Substitutions in a minibinder against a CheX-like domain

The target was an archaeal chemotaxis phosphatase CheX-like domain-containing protein.

Target sequence: MDRDELRKWIIEAVDNVLSTSFFTIVEPIIDGSPQAIEPKSGPIFHAWVELTEAENAIKIDLFFTSPFLNKITLDFLGIEEGTKLSNQDLTDMAEEIANMVAGEMVGKLGEKWLISLPTSKMETETTIAEGEVVICLTDMEGDVFFIALS

Starting binder sequence: SAEQYLRYARKALDLLREHPDMPARNTRLMFGKIRRSYNRYAADAEEDEADRRVRRAGREAERDPSDLAAVIRLAELAVEKFEQAAERERQ

The predicted pose of the binder on its target:
């Protein structure tokens, strides 16, 4: 699979999900890196999903800061700004976002591709395997998050 | 950079225009996002006539942030301001 095409497709998939369901507009950061994620008051919410077709597999990892995930979750649910959601609410949302992104990706990859159940965990730091494609994105308010593909 | 703010404002405007039946809650949300984005930009910049137009449109939309036409006008003026600012940065 062409890595440049996959990179383009995942950026489009994430943009579609966030703009239509979360009213959040994002742009990729050309020189962004996971180390550039600013300090946050909480854990990293890491959600992932696997896409499979015959012998092929793609893993999509999403890494959200607590403030960013809380903000976009409130926007999605229609809850008053400033409300702090529980960690369970945030892990549930991270998994739902991963599932939505996977669905967009299947639309690009083809209907034979199967989507795993999404998984998530809270982490104190991000872990990136060697050889992963890493994409950093920022919103209109300067918050960042990133995606890893393998 | 003004170019980054321009890209965000253009996307916001496109989203608003593509949804002429946008629900009131979502319109209010977009108003807040556009206004916060502009205020972040304007905090470090000297005010000009384009800024005054954006601020006036923001005050008018604030009367009813669910008024889609008012929020679109705010987004249009923000795009215009950022186009001018981005052009100055290139020179």
């Amino acid at each position: 699979m062409d890595r440049d095409e996959l990179r383009k497709w995942i950026i489009e998939a994430v943009d579609n999900v966030l703009s239509t369901s979360f009213f959040t507009i994002v742009e990729p950061i050309i020189d962004g890196s996971p180390q550039a994620i600013e300090p946050k008051s909480g854990p990293i919410f890491h959600a992932w999903v696997e896409l499979t077709e015959a012998e092929n597999a793609i893993k999509i990892d999403l890494f959200f800061t607590s403030p960013f995930l809380n903000k976009i979750t409130l926007d999605f649910l229609g809850i008053e700004e400033g409300t702090k959601l529980s960690n369970q609410d945030l892990t549930d949302m991270a998994e739902e976002i991963a599932n939505m992104v996977a669905g967009e990706m299947v639309g690009k990859l083809g209907e034979k591709w199967l989507i795993s159940l999404p998984t998530s965990k809270m982490e104190t730091e991000t872990t990136i395997a060697e050889g992963e494609v890493v994409i950093c994105l920022t919103d209109m308010e300067g918050d960042v998050f990133f995606i890893a593909l393998s | 950079s003004a170019e980054q703010y321009l890209r965000y404002a253009r996307k916001a405007l496109d989203l608003l225009r593509e949804h002429p039946d946008m629900p009131a809650r979502n319109t209010r949300l977009m108003f807040g996002k556009i206004r916060r984005s502009y205020n972040r930009y304007a905090a470090d910049a000297e005010e000009d006539e384009a800024d005054r137009r954006v601020r006036r449109a923001g005050r008018e939309a604030e009367r009813d942030p669910s008024d889609l036409a008012a929020v679109i006008r705010l987004a249009e003026l923000a795009v215009e301001k950022f186009e001018q600012a981005a052009e100055r940065e290139r020179q």

All structures and binding effects here are model predictions, and experiments might show something different.

The first design put glutamine in place of the binder's Asn26, and in silico it looked like an upgrade. Both amides packed against the target's Phe23 from helix 2. Elsewhere, binder Gln4 gained a hydrogen bond to the backbone of target Pro28. The longer side chain may have let the binder settle differently, though the local contacts did not explain the gain. This design became the parent, the best so far and the basis for further substitutions.

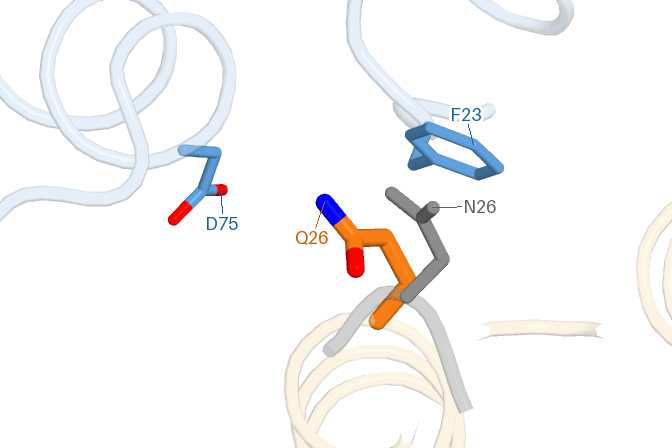
Glutamine in place of Asn26 near target Phe23 and Asp75, with the old side chain gray, the new one orange and target residues blue. Each close-up shows one of several predicted models, with close polar atoms joined by dashes; the discussion ignores those that don't recur across predictions.

With tyrosine in place of Arg7 and tryptophan in place of Tyr8, the next design was predicted to come out behind the parent. In the parent's helix 1, Arg7 formed a salt bridge with target Glu27, and Tyr8 lay against target Ile25 and Met140. The variant could not be placed reliably on the target. Lost charge or added bulk could have been responsible, and neither substitution was kept.

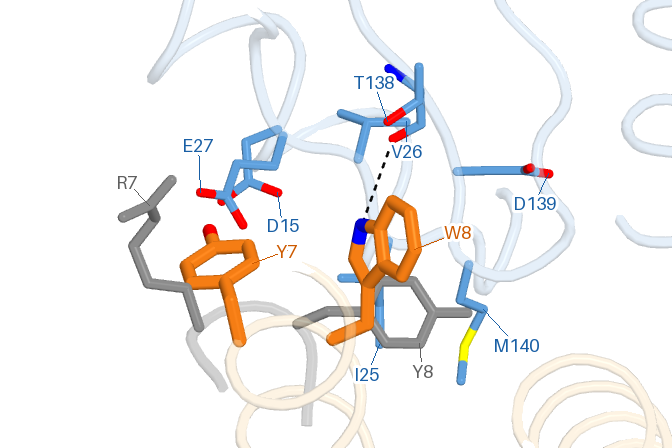
Tyrosine in place of Arg7 and tryptophan in place of Tyr8, with target residues including Ile25, Glu27 and Met140.

Grafting isoleucine in place of Leu29 onto the parent loosened its predicted grip. Leucine had rested against target Asp75 from helix 2, whereas the variant had no dependable binding arrangement. Isoleucine branches closer to the backbone, which may have suited the helix or the contact less well. Leucine stayed.

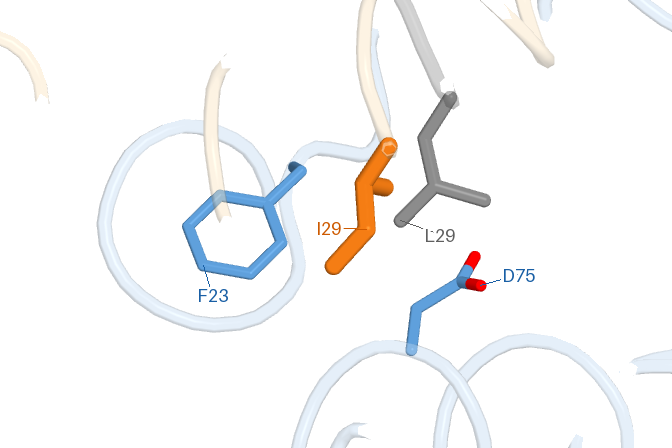
Isoleucine in place of Leu29, with target Phe23 and Asp75.

With serine in place of Ala45, binding was expected to decrease. This binder loop residue had no consistent contact with the target, yet the variant's position on the target became uncertain. The contacts offered no explanation, and alanine was retained.

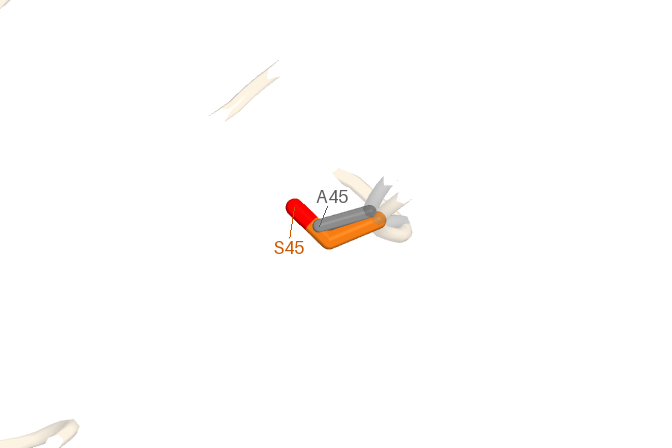
Serine in place of Ala45, overlaid on the parent's pose, with no target residue near enough to draw.

For leucine in place of Tyr8 together with arginine in place of Gln84, the model indicated greatly improved binding. Tyr8 had packed on target Ile25 and Met140, and leucine also reached Val26, Glu27 and Asp139. Binder Gln4 now touched target Thr138, Arg7 touched Ile30, and Lys11 packed on Glu27, although Arg7 lost its salt bridge and Tyr5 left Met140.

Position 84, in helix 4, made no steady target contact with either side chain. A compact hydrophobic residue at position 8, seating helix 1 better against the target's strands, was thus a plausible explanation, but the two substitutions were not tested apart. Both passed into the new parent.

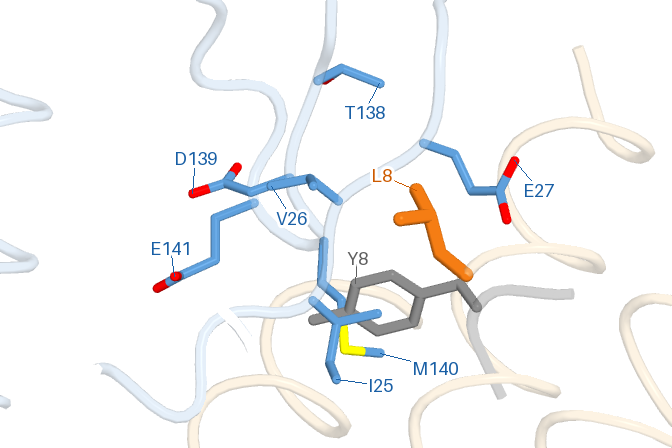
Leucine in place of Tyr8, with target Ile25, Val26, Glu27, Asp139 and Met140.

Methionine in place of Gln4 seemed to diminish predicted affinity sharply. From helix 1, glutamine had hydrogen bonded to the backbone of target Pro28 and Ile30 and packed on Ile30 and Thr138. Methionine, similar in length but without the amide, only packed on Glu27 and Thr138. Binder Arg7 regained its bridge to Glu27 but left Ile30. The exposed target backbone apparently needed a polar partner, and Gln4 remained.

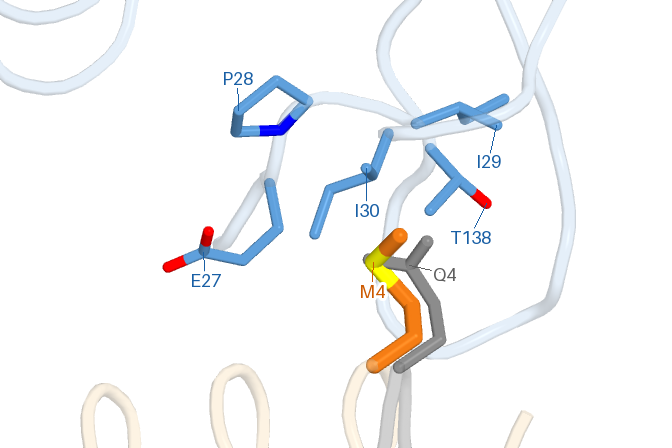
Methionine in place of Gln4, with target Glu27, Pro28, Ile30 and Thr138.

Checked in silico, valine in place of Leu8 looked like a downgrade. The shorter side chain kept most of leucine's partners but no longer reached target Val26. Binder Lys33 lost a salt bridge to target Glu141, while Arg36 gained one to Glu81 and Arg7 bonded to the backbone of Pro28. Valine probably filled the site less completely, and the parent was unchanged.

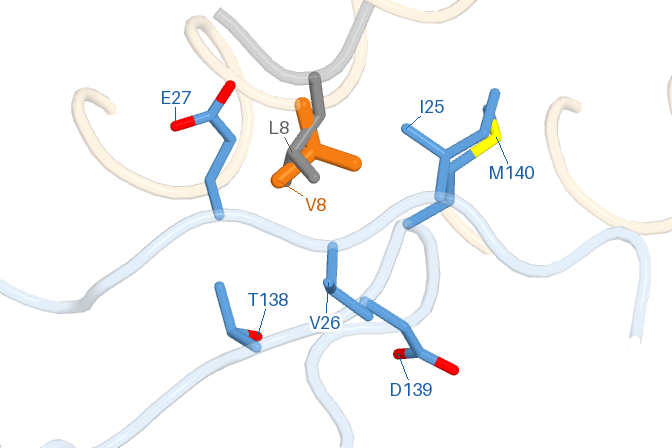
Valine in place of Leu8, with target Ile25, Val26, Glu27, Asp139 and Met140.

A design with tyrosine in place of Leu29 was predicted to fall far behind the parent. Tyrosine kept the packing on target Asp75, added packing on Glu81 and hydrogen bonded to the backbone of Ile79. However, the binder shifted, losing the backbone hydrogen bonds from its Gln4 to Pro28 and its Arg25 to Asp75, along with Arg7's contact with Ile30. The ring's local gains evidently came at the expense of the wider fit, and it was dropped.

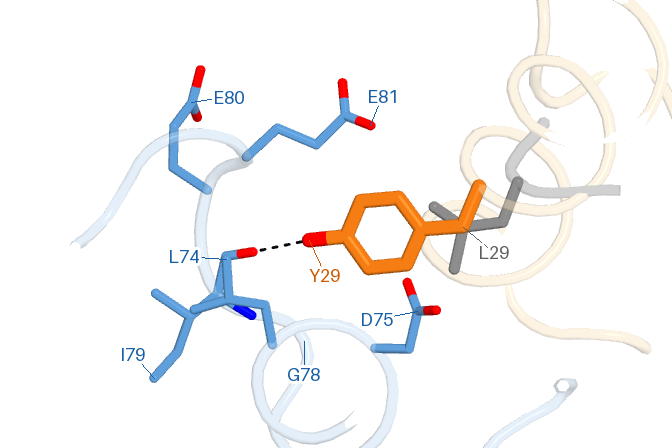
Tyrosine in place of Leu29, with target Asp75, Ile79 and Glu81 among the residues drawn.

Putting phenylalanine in place of Leu15 improved the modelled grip on the target. Leucine, in helix 1, had touched target Ile25, and the ring extended that packing to Ser19. Binder Ser1 also gained a hydrogen bond to target Asp31. This site appeared to have room for a broader nonpolar surface, and the Phe15 design became the parent.

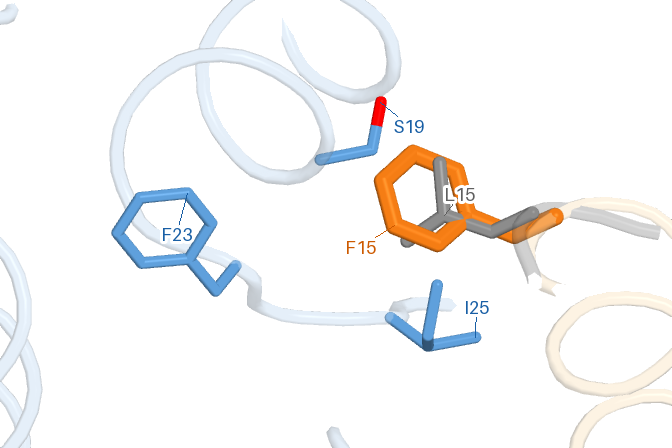
Phenylalanine in place of Leu15, with target Ser19, Phe23 and Ile25.

Once phenylalanine stood in place of both Leu8 and Arg25, binding was expected to decrease steeply. Phe8 touched only target Phe23 and Ile25, giving up leucine's other partners. In helix 2, Phe25 still lay on target Gly78 but could not make arginine's hydrogen bonds to the backbone of Leu74 and Asp75. Binder Lys33 gained packing on Phe23, while Ser1, Glu3 and Gln4 lost contacts with target Asp31, Ile30 and Pro28, respectively. Either substitution could have contributed, and both were discarded.

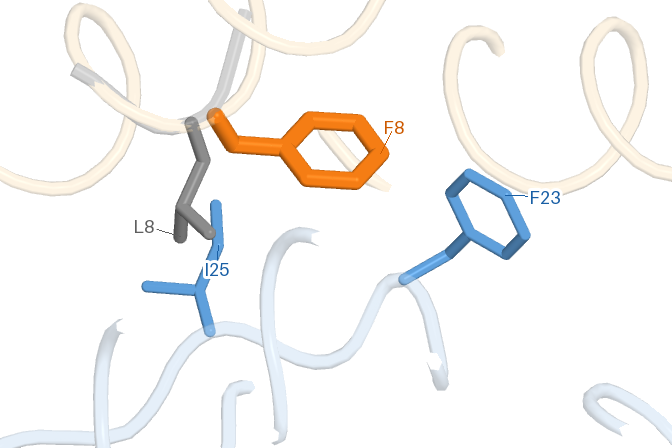
Phenylalanine in place of Leu8 beside target Phe23 and Ile25, with the parent overlaid on the new pose.

The model's output for alanine in place of Arg7 with glutamate in place of Phe15 was severely impaired binding. Arg7 had lain along target Glu27 and Ile30, and Phe15 had covered Ser19 and Ile25. No trustworthy complex emerged for the variant. Shortening one side chain and charging the other presumably removed packing at both sites, so the parent stood.

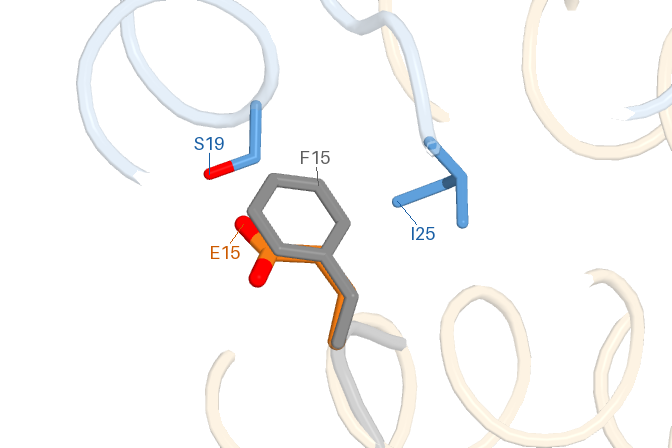
Glutamate in place of Phe15, overlaid on the parent's pose, with target Ser19 and Ile25.

Phenylalanine in place of Leu8, this time alone, seemed to cut predicted affinity greatly. The ring touched all of leucine's target partners plus Thr138, and binder Arg7 recovered its bridge to Glu27. Yet binder Ser1 lost its bond to target Asp31, Glu3 left Ile30, and Gln4 lost its bond to the Ile30 backbone. The extra bulk may have displaced the start of helix 1. This substitution was enough for a large loss without any change at Arg25, and Leu8 was kept.

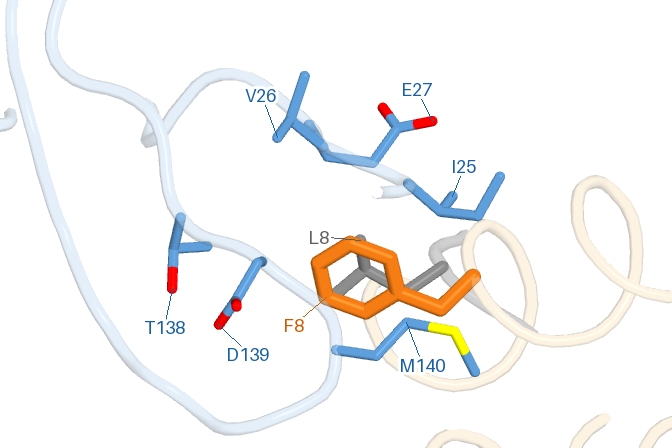
Phenylalanine in place of Leu8, with target Ile25, Val26, Glu27, Thr138, Asp139 and Met140.

Examined by itself in silico, glutamate in place of Phe15 looked like a step down. Glutamate merely grazed target Ser19 and lost the packing on Ile25, and binder Ser1 lost its bond to Asp31. A carboxylate was probably a poor cover for this partly nonpolar patch, so Phe15 stayed. The decline was milder than when alanine also replaced Arg7, suggesting that the arginine contributed too.

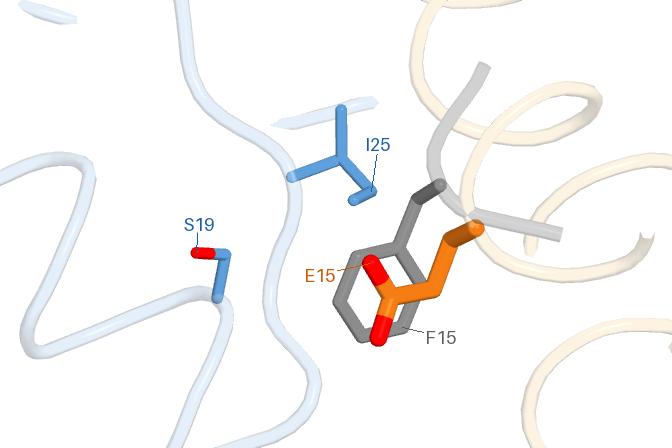
Glutamate in place of Phe15, with target Ser19 and Ile25.

Isoleucine in place of Ala9 was predicted to come out about level with the parent. Either residue, in helix 1, only brushed target Met140. Binder Arg36 lost its packing on target Glu141 and Ser37 its hydrogen bond to the Met140 backbone, with no clear net effect. The larger side chain appeared to find nothing useful to fill and was not adopted.

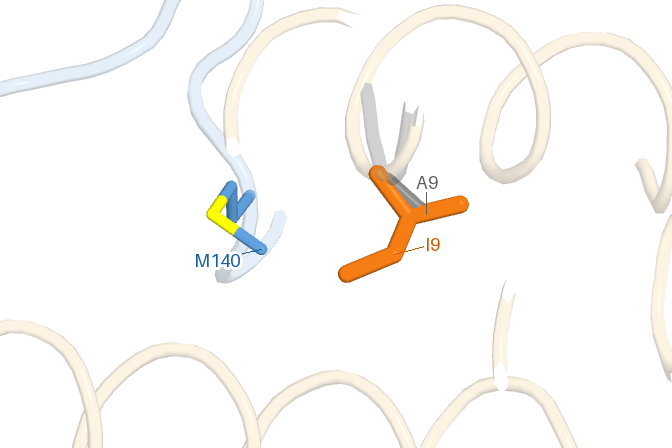
Isoleucine in place of Ala9, with target Met140.

Grafting on asparagine in place of Leu8 and phenylalanine in place of Lys33 greatly loosened the predicted grip. Leu8 had packed between target Ile25 and Met140, while Lys33, in helix 2, had formed salt bridges with Asp75 and Glu141. The variant's placement was unreliable. Making a packing residue polar and removing a charge beside two acids were both plausible causes, and neither change was carried forward.

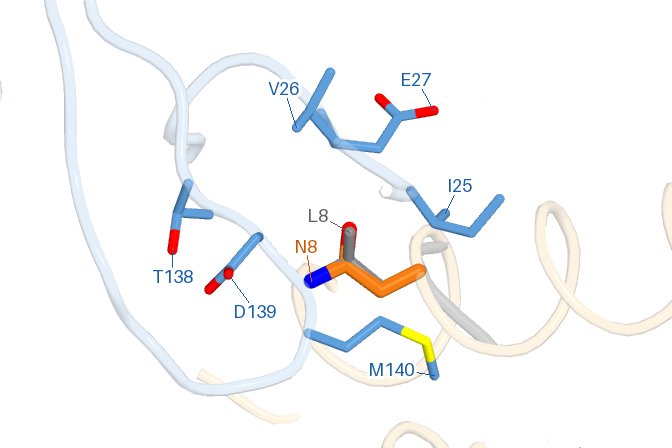
Asparagine in place of Leu8, overlaid on the parent's pose, with target residues including Ile25, Val26 and Met140.

With methionine in place of Leu29, binding was expected to fall below the parent's. Methionine kept the contact with target Asp75 and added one with Phe23, so the contacts did not account for the decline. Since isoleucine and tyrosine had also fared worse, leucine's particular shape may have mattered, and it was retained.

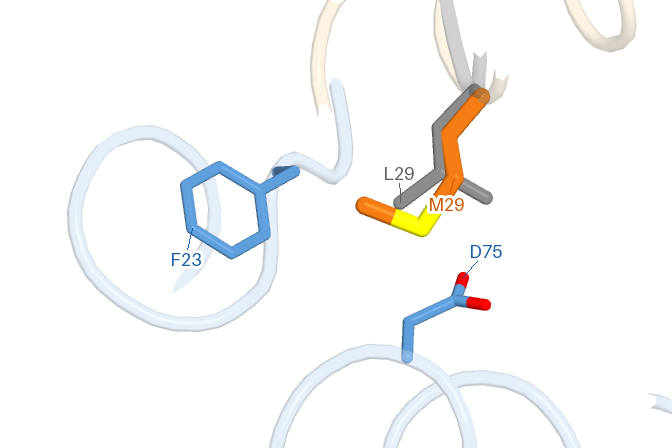
Methionine in place of Leu29, with target Phe23 and Asp75.

Model output for threonine in place of Lys11 showed strongly impaired binding. From helix 1, lysine had formed salt bridges with target Asp15 and Glu27, hydrogen bonded to the Val26 backbone and packed on Ile25 and Glu27. The variant had no well-defined position on the target. Short, uncharged threonine presumably could not replace those interactions, and Lys11 stayed.

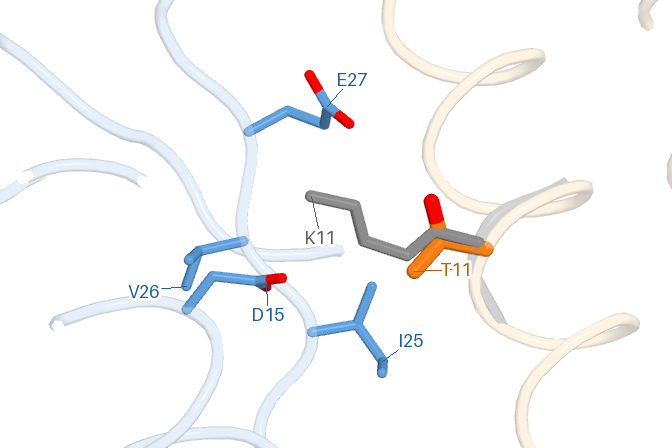
Threonine in place of Lys11, overlaid on the parent's pose, with target Asp15, Ile25, Val26 and Glu27.

The best design overall carried Leu8, Phe15, Gln26 and Arg84. It was predicted to bind far better than the starting design, with a confidently modelled interface.

Final binder sequence: SAEQYLRLARKALDFLREHPDMPARQTRLMFGKIRRSYNRYAADAEEDEADRRVRRAGREAERDPSDLAAVIRLAELAVEKFERAAERERQ

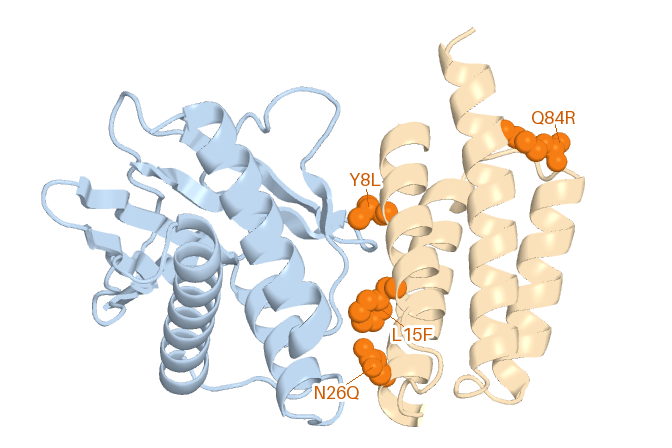
The final complex, with the target pale blue, the binder pale orange and side chains that differ from the start as orange spheres.

For this target, the predictions favored a closely fitted helix 1. Binder position 4 called for an amide able to bond to the backbone of target Pro28 and Ile30, and position 8 for leucine between Ile25 and Met140. Position 11 favored a long, positive side chain reaching Asp15 and Glu27, and position 15 an aromatic ring over Ser19 and Ile25. Arg7, lying along Glu27 and Ile30, also appeared worth keeping.

In helix 2, the predictions favored glutamine at position 26 against target Phe23 and leucine at position 29 against Asp75. Binder Arg25 bonded to the backbone of Leu74 and Asp75, and Lys33, Arg36 and Arg40 met the acidic surface around Asp75 and Glu141, although none of these was substituted alone.

The predictions argued against rings or a smaller side chain at position 8, a ring at 29, an acid at 15, and removal of the amide at 4 or the long, charged side chain at 11. Extra local contacts were no guarantee of better predicted binding, especially when the hydrogen bonds from Gln4 to the target backbone were disturbed.